Mutations in a nanobody designed against restriction enzyme BgcI subunit beta

The starting design is a 117-residue nanobody modelled against loops and nearby strands of the Streptococcus mitis restriction enzyme BgcI subunit beta. All structures and binding effects here are computed, not measured.

Target sequence: MKNRKWKEFRLAELFQVKRGKRLVESSRIAGMRPFITAGFHNSGIASFIANSEQEIFPKNTITIDMFANAFYRNYSYSAEDNILVLINDDISENCKLFITSVFDNANQFSYGKQYRLGNFKRQKIMLPVTNYGTPDWAFMEEYVQIKLNKIKSRLPIDFLDQIK

Starting nanobody: QVQLAESGGGLVQPGGSLRLSCSASGGVSSLEPMGWYRQAPGKQRELVASIFLKNGGITNYADSVKGRFTISRDNVEKRVYLEMNNLKPEDTAVYYCNAQDMDNQYWGQGTQVTVSS

In silico complex, binder last:
């Protein structure tokens, strides 16, 4: 469909990775900070907490859970220990949305075969490239922006805050 | 710079209703989430309700207010509301608006709600 060339890139060469910390349900203090656990429901938001001992991860990050569900986070949050947090402040929000959308490990992982740090270190993704073979960040930026503008033209403004 | 202003508190009889409003002003680009805490004399401050508009919108309520209180938000004007119905004497407290921005929390000055005959 596109004329653009694509190449494989290692996720570990694009992002630093951190892990969340274990916080069993009985230790959770009710609050307003999203707490991410494994699973697809509500993009992994299991509850809202106030625990001061939990690390707060910034917005503009990507999480990968033990089932290899990838979610772009445009809000701050804490996460359980089976959540990997991908950090690179030099990659834009739209490019992170692009990367999240091309991340595909569906049906490869389960409770019996979990996505772990070793899987992340070996993880490759296909990205569009410049004529020099580097990731084409400008293309990814524009592609996502065009898709977002199409959605915005069809929906009320206050609803649009919920999907980005 | 961020300022939260509450309104709508007052004296009401048991079974009555009140609507609290909180407006946010100042220079932050995003306040998410927003919500209400309350503190009765001699008690610790407790979360009453919160609203998180990202990810399709998620509301949360303390068990003691479920079914009686409703939180809503006008994200365009950065306002949050708490509709309080079927009020009980145990709902008597100072109600505080709270908003969060990554590492920062912002609090209003509080508005008194008193439920008494």
């Amino acid at each position: 469909m596109k004329n653009r060339k694509w190449k494989e890139f290692r996720l570990a060469e694009l992002f630093q990775v951190k892990r969340g910390k274990r916080l069993v349900e009985s230790s959770r203090i009710a609050g307003m900070r999203p707490f991410i656990t494994a699973g697809f429901h509500n993009s992994g938001i299991a509850s809202f907490i106030a625990n001061s001992e939990q690390e707060i991860f910034p917005k503009n990050t990507i999480t990968i859970d033990m089932f290899a569900n990838a979610f772009y986070r445009n809000y701050s949050y804490s996460a359980e220990d089976n959540i990997l947090v991908l950090i690179n402040d030099d990659i834009s929000e739209n490019c992170k949305l692009f990367i999240t959308s091309v991340f595909d490990n569906a049906n490869q992982f389960s409770y019996g075969k979990q996505y772990r740090l070793g899987n992340f270190k070996r993880q490759k993704i296909m990205l569009p490239v410049t004529n020099y073979g580097t990731p084409d960040w400008a293309f990814m930026e524009e592609y996502v922006q065009i898709k977002l503008n199409k959605i915005k033209s069809r929906l009320p403004i206050d609803f649009l805050d919920q999907i980005k | 710079q961020v300022q939260l202003a509450e309104s709508g508190g007052g004296l009401v009889q048991p079974g009555g209703s009140l609507r609290l409003s909180c407006s946010a002003s100042g220079g932050v680009s995003s306040l998410e989430p927003m919500g209400w805490y309350r503190q009765a004399p001699g008690k610790q401050r407790e979360l009453v309700a919160s609203i998180f508009l990202k990810n399709g919108g998620i509301t949360n309520y303390a068990d003691s207010v479920k079914g009686r209180f409703t939180i809503s938000r006008d994200n365009v004007e950065k306002r949050v509301y708490l509709e309080m119905n079927n009020l009980k004497p145990e709902d008597t407290a100072v109600y505080y608006c709270n908003a969060q921005d990554m590492d920062n929390q912002y609090w209003g000055q509080g508005t008194q709600v008193t439920v008494s005959s």

Numbering runs sequentially along each chain, not by an antibody scheme. Binder residues P33, Y37, L47, S50, N98 and Q100 surround target M32. CDR2 lies across a patch that includes target P34, I45, F48 and Y75, while M102 in CDR3 meets target P58 and S76. Each round mutates the parent sequence, the best design so far, which is replaced only when a variant improves on it.

Round 1 makes L53I in CDR2, where leucine grazes target Q162. Compared with the parent sequence, L53I is predicted to reduce affinity. The variant cannot be placed reliably, so its contacts offer no explanation.

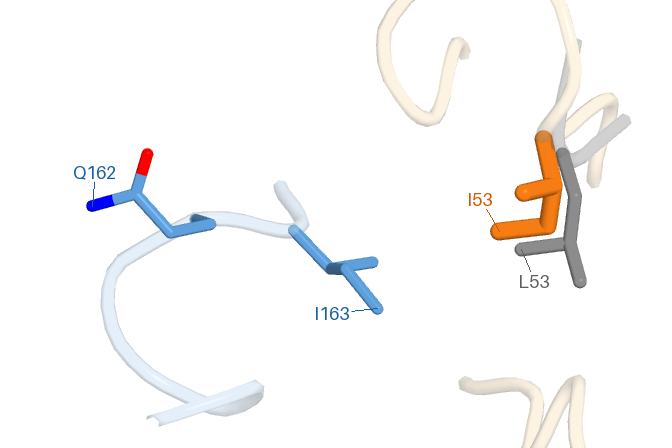
L53I near target Q162 and I163, with the old side chain gray, the new one orange and target residues blue. In every panel, a dashed line is a polar contact in that particular model; the text goes by what most predictions agree on, which may be fewer bonds.

Round 2 makes K54D/G56Q in CDR2. The lysine rests against target N74 and Y75, and the glycine skims target Q162. Predicted binding gets far better, and both mutations are kept. The pose shifts: binder I58 gains target Y75 and binder M102 gains target I56, while binder N55 loses its hydrogen bonds to target N42 and S43. Neither new side chain makes much contact, so the benefit may come from the repositioning.

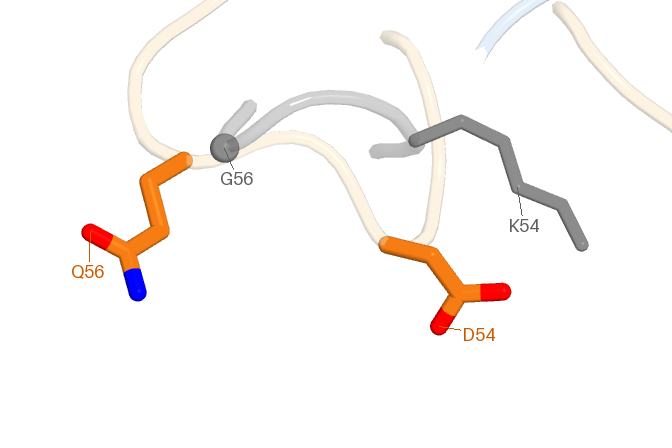
K54D/G56Q, with the old binder laid onto the new pose.

Round 3 makes N55Y/N98I. Binder N55 hydrogen-bonds to the backbone of target N74 and touches target Y75, while N98 in CDR3 contacts target M32. After these mutations, the binder is predicted to bind more loosely. The tyrosine meets target N74 without that bond, and although the isoleucine still reaches target M32, binder Y37 no longer does. Either loss could matter.

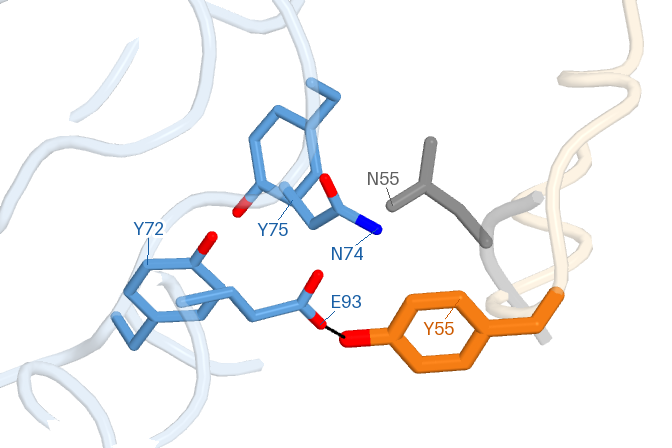
N55Y with target Y72, N74 and Y75.

Round 4 makes Q100M at a CDR3 contact with target M32. Once it is made, the binder is expected to grip far more loosely. Methionine keeps the contact, leaving the drop unexplained, though glutamine's polar amide may help support the loop.

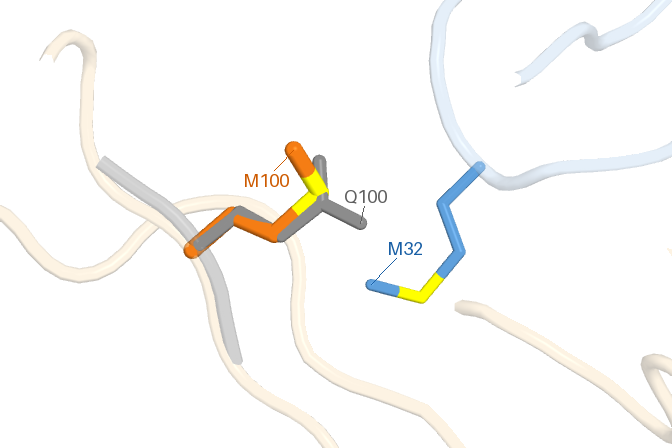
Q100M beside target M32.

Round 5 makes F52R/T59M in CDR2. The phenylalanine lies against target P34 and Y75, and the threonine brushes target F48. The pair is expected to lower affinity. Arginine keeps target P34 and hydrogen-bonds to the backbone of target M32, but both it and binder I58 lose target Y75. The methionine finds no lasting contact. A charged group may suit this largely nonpolar patch poorly.

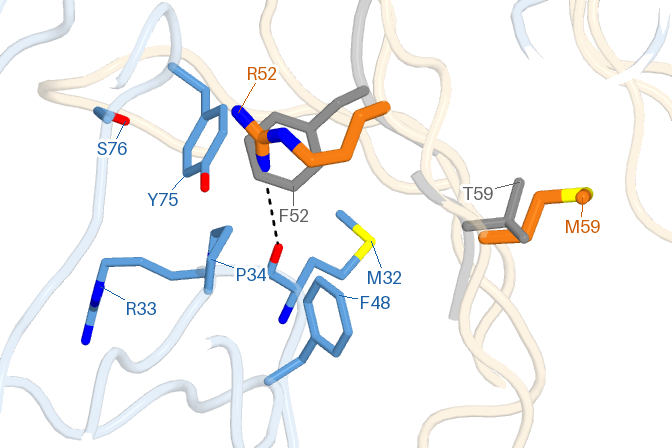
F52R/T59M among target M32, P34, F48 and Y75.

Round 6 makes F52L, changing that same contact with target P34 and Y75. The variant is predicted to bind better and becomes the parent sequence. Leucine retains both partners, suggesting that a smaller hydrophobic side chain fits between them more comfortably.

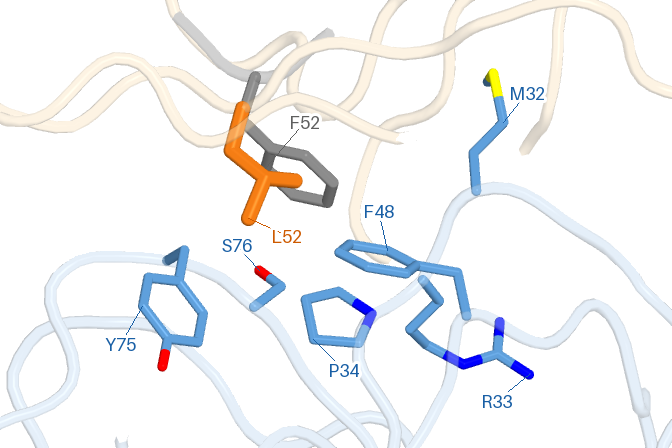
F52L among target P34, F48 and Y75.

Round 7 makes L52F/N98S, where the leucine touches target P34 and Y75 and the asparagine touches target M32. Relative to the parent sequence, this is predicted to reduce affinity sharply. Phenylalanine keeps the same partners and binder Q56 gains target Y75, but serine scarcely reaches target M32. The shorter side chain probably adds to the cost of reversing F52L.

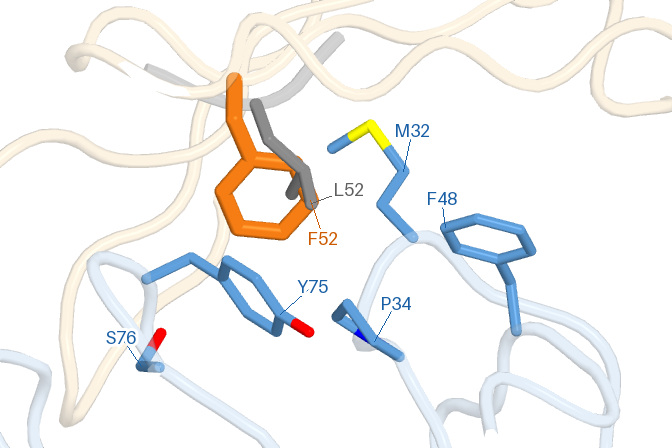
L52F with target P34, F48 and Y75.

Round 8 makes S50R/I58V in CDR2. The serine adjoins target M32, and the isoleucine lies on target F48 and Y75. Modelled binding gets much worse. No dependable pose emerges; arginine may crowd target M32, while valine offers less hydrophobic surface.

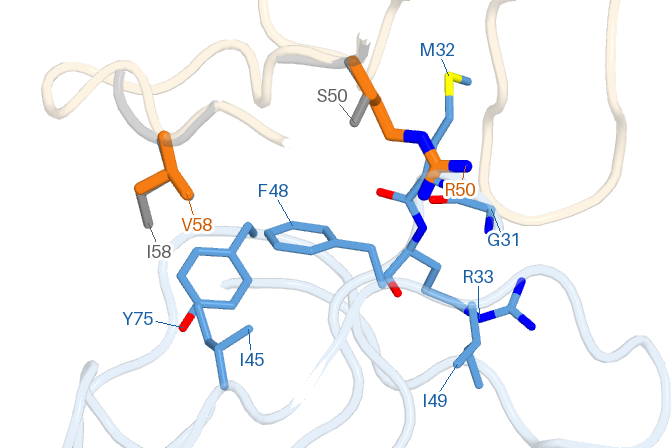
S50R/I58V laid onto the earlier pose, near target M32, F48 and Y75.

Round 9 makes M34D/N98F. Binder M34 in CDR1 only grazes target M32, whereas binder N98 sits against it. After these changes, the binder is expected to bind far more loosely. Its placement is uncertain. A charge at a normally inward-facing position could disturb the fold, or the ring could overfill the pocket.

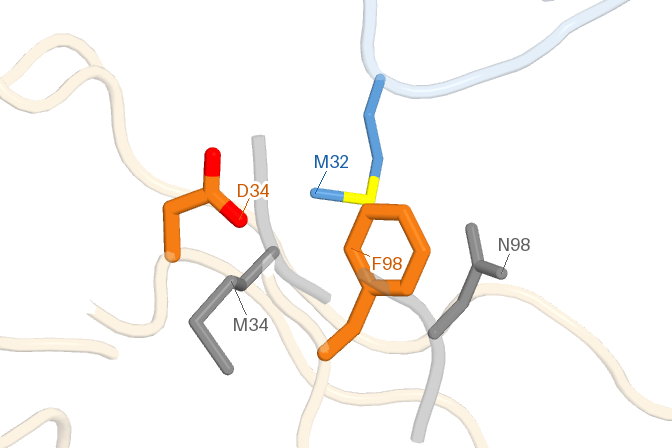
M34D/N98F around target M32.

Round 10 makes P33V/D103F. The CDR1 proline touches target M32, and the CDR3 aspartate has no stable partner. With both replaced, the binder is predicted to grip more tightly, and the pair is carried forward. Valine keeps target M32, phenylalanine makes no consistent contact, and binder I58 eases off target F48. Binder E32 now hydrogen-bonds to the backbone and side chain of target S76. Removing proline may let this neighbour settle, although neither mutation is tested alone.

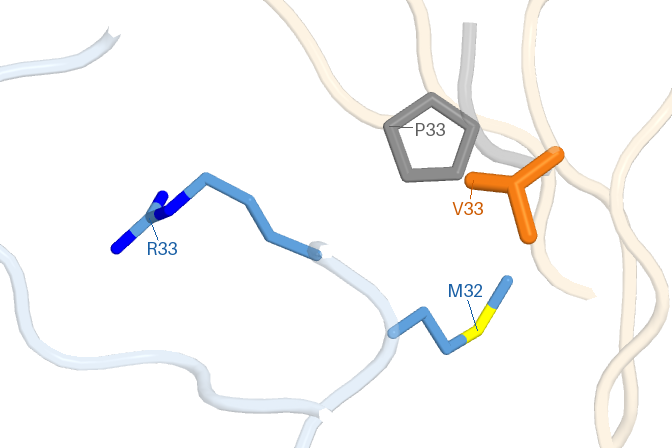
P33V beside target M32 and R33.

Round 11 makes S50R by itself, replacing the serine against target M32. It is expected to lower affinity greatly. Again no reliable pose results, suggesting that this pocket wall cannot accept a long, charged side chain and that S50R could suffice to explain round 8.

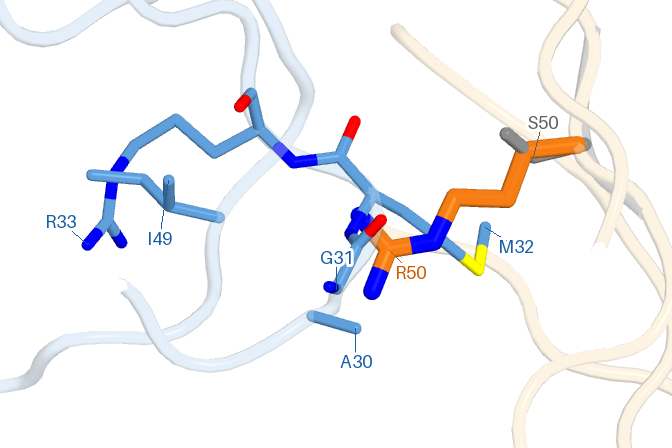
S50R laid onto the earlier pose, near target G31, M32 and R33.

Round 12 makes V33I, enlarging another contact with target M32. The variant shows no predicted gain or loss, so valine stays. Isoleucine also reaches target F48, as does binder I58, but the added contact brings no evident benefit.

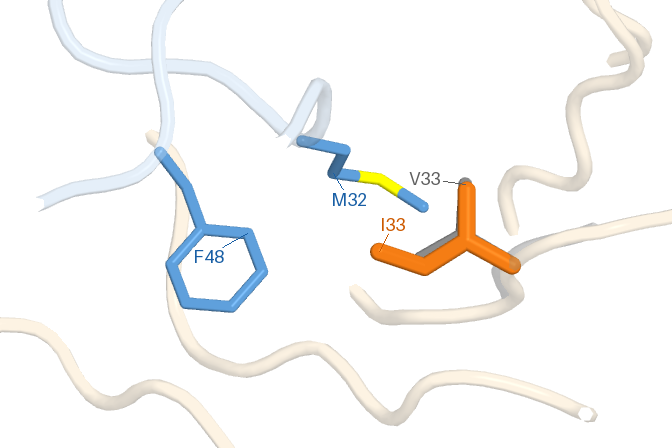
V33I with target M32 and F48.

Round 13 makes G35R/I58L. The CDR1 glycine lightly touches target M32, and the isoleucine skims target N42, I45 and F48. Against the parent sequence, the pair is predicted to reduce affinity severely. The complex cannot be modelled with confidence; arginine plausibly lacks room where glycine sat.

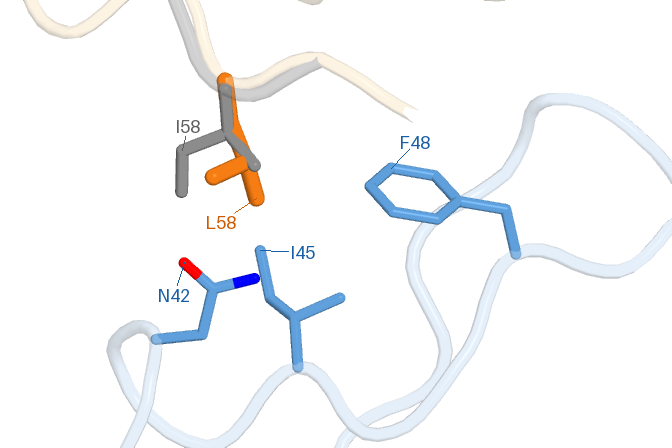
I58L laid onto the earlier pose, near target N42, I45 and F48.

Round 14 makes E32R/I58V. The CDR1 glutamate touches target Y75 and hydrogen-bonds twice to target S76, while the isoleucine has only its glancing contacts. Computed binding gets far worse. No clear pose is found. Arginine cannot replace glutamate as a hydrogen-bond acceptor, which may contribute.

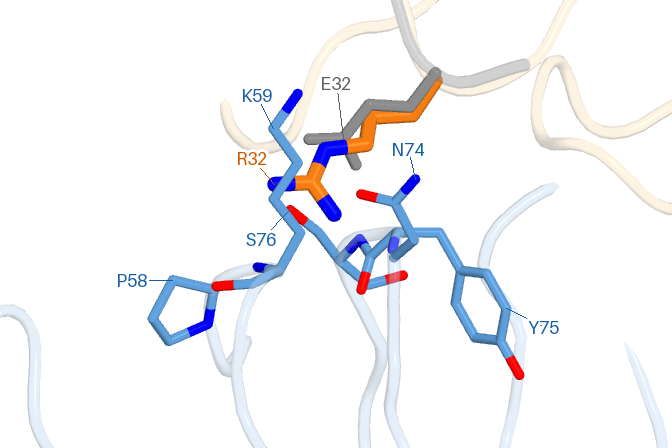
E32R laid onto the earlier pose, near target K59, Y75 and S76.

Round 15 makes D54Y/M102R. The aspartate now touches target Y75, and the methionine spans target I56, P58 and S76. Afterward the binder is predicted to bind about as before, and the parent sequence stands. Tyrosine meets target N74 instead, and arginine keeps methionine's partners while hydrogen-bonding to the backbone of target I56. Binder E32 loses target Y75, so gains and losses may cancel.

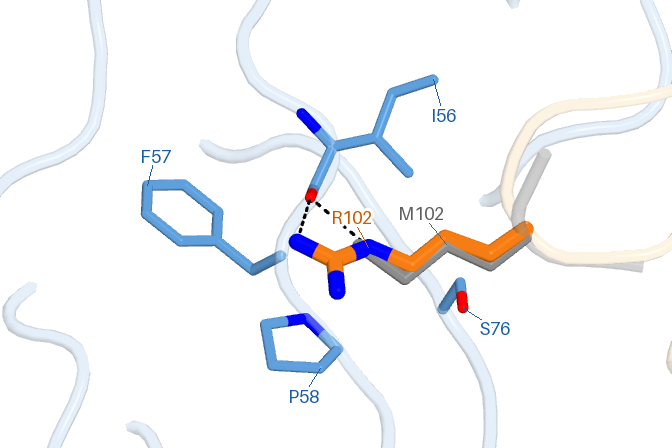
M102R with target I56, P58 and S76.

Round 16 makes E32G/L52M. The glutamate engages target Y75 and S76, and the leucine contacts target P34, F48 and Y75. Once both are changed, the binder is expected to grip more loosely. Glycine loses the glutamate's contacts, methionine misses target F48, and binder D54 leaves target Y75. The missing hydrogen bonds are one plausible cause.

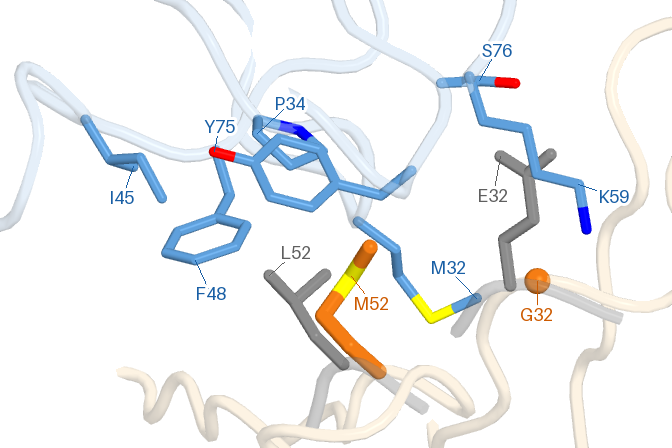
E32G/L52M among target P34, F48, Y75 and S76.

Round 17 makes E32D/G35P, altering the glutamate bonded to target S76 and the glycine bordering target M32. These mutations are expected to lower affinity steeply. The variant has no trustworthy placement. Aspartate may be too short for the bonds, or proline may distort the backbone.

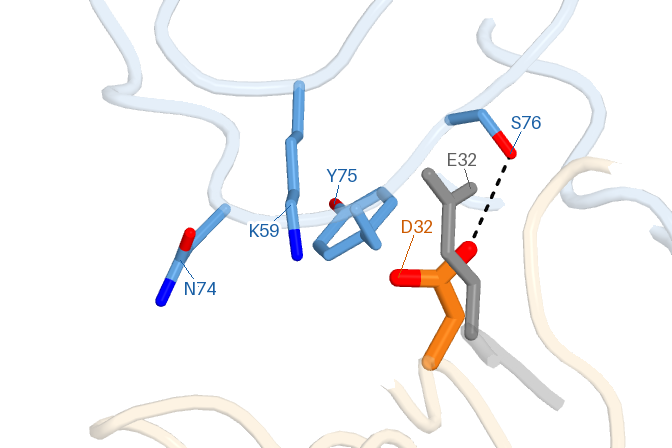
E32D near target K59, Y75 and S76.

Round 18 makes V33I/F103Y. The valine contacts target M32, and the phenylalanine has no persistent partner. The variant is predicted to bind about equally well and is not adopted. Binder I33 and I58 again reach target F48, binder Q56 hydrogen-bonds to target S43, and the tyrosine remains unengaged. Together with round 12, this suggests that the added hydroxyl matters little.

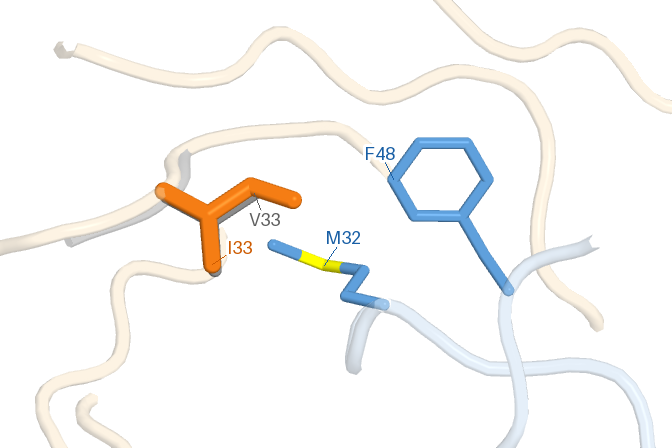
V33I beside target M32 and F48.

The best design is that of round 10, carrying P33V/F52L/K54D/G56Q/D103F. It is predicted to bind far better than the starting nanobody, with a confidently modelled interface.

Final sequence: QVQLAESGGGLVQPGGSLRLSCSASGGVSSLEVMGWYRQAPGKQRELVASILLDNQGITNYADSVKGRFTISRDNVEKRVYLEMNNLKPEDTAVYYCNAQDMFNQYWGQGTQVTVSS

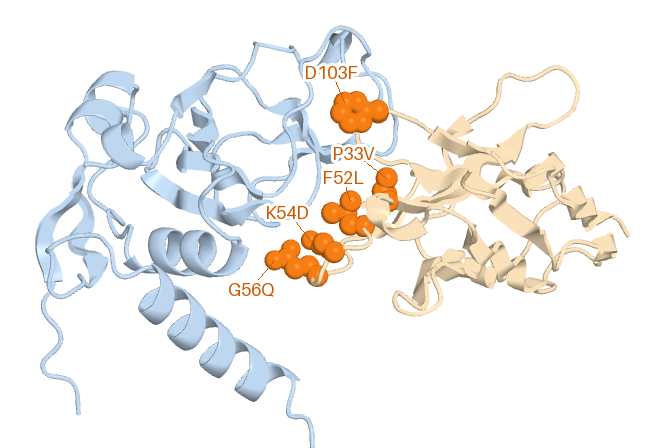
The final complex, with the target pale blue, the binder pale orange and side chains that differ from the start as orange spheres.

The predictions favor a close-fitting pocket for target M32, formed by binder V33, Y37, L47, S50, N98 and Q100. Position 33 accepts valine or isoleucine, position 50 prefers small serine to arginine, and position 100 prefers glutamine to methionine. Beside the pocket, they favor a compact hydrophobic leucine at binder 52 against target P34, F48 and Y75, a glutamate at binder 32 to hydrogen-bond with target S76, and a long side chain at binder 102 across target I56, P58 and S76. Binder D54 and Q56 accompany the favored pose as a pair. The clearest changes to avoid are S50R and Q100M, followed by L53I. Every variant that replaces binder E32, G35, I58 or N98 is also predicted to bind worse, though each carries a second mutation that may share responsibility.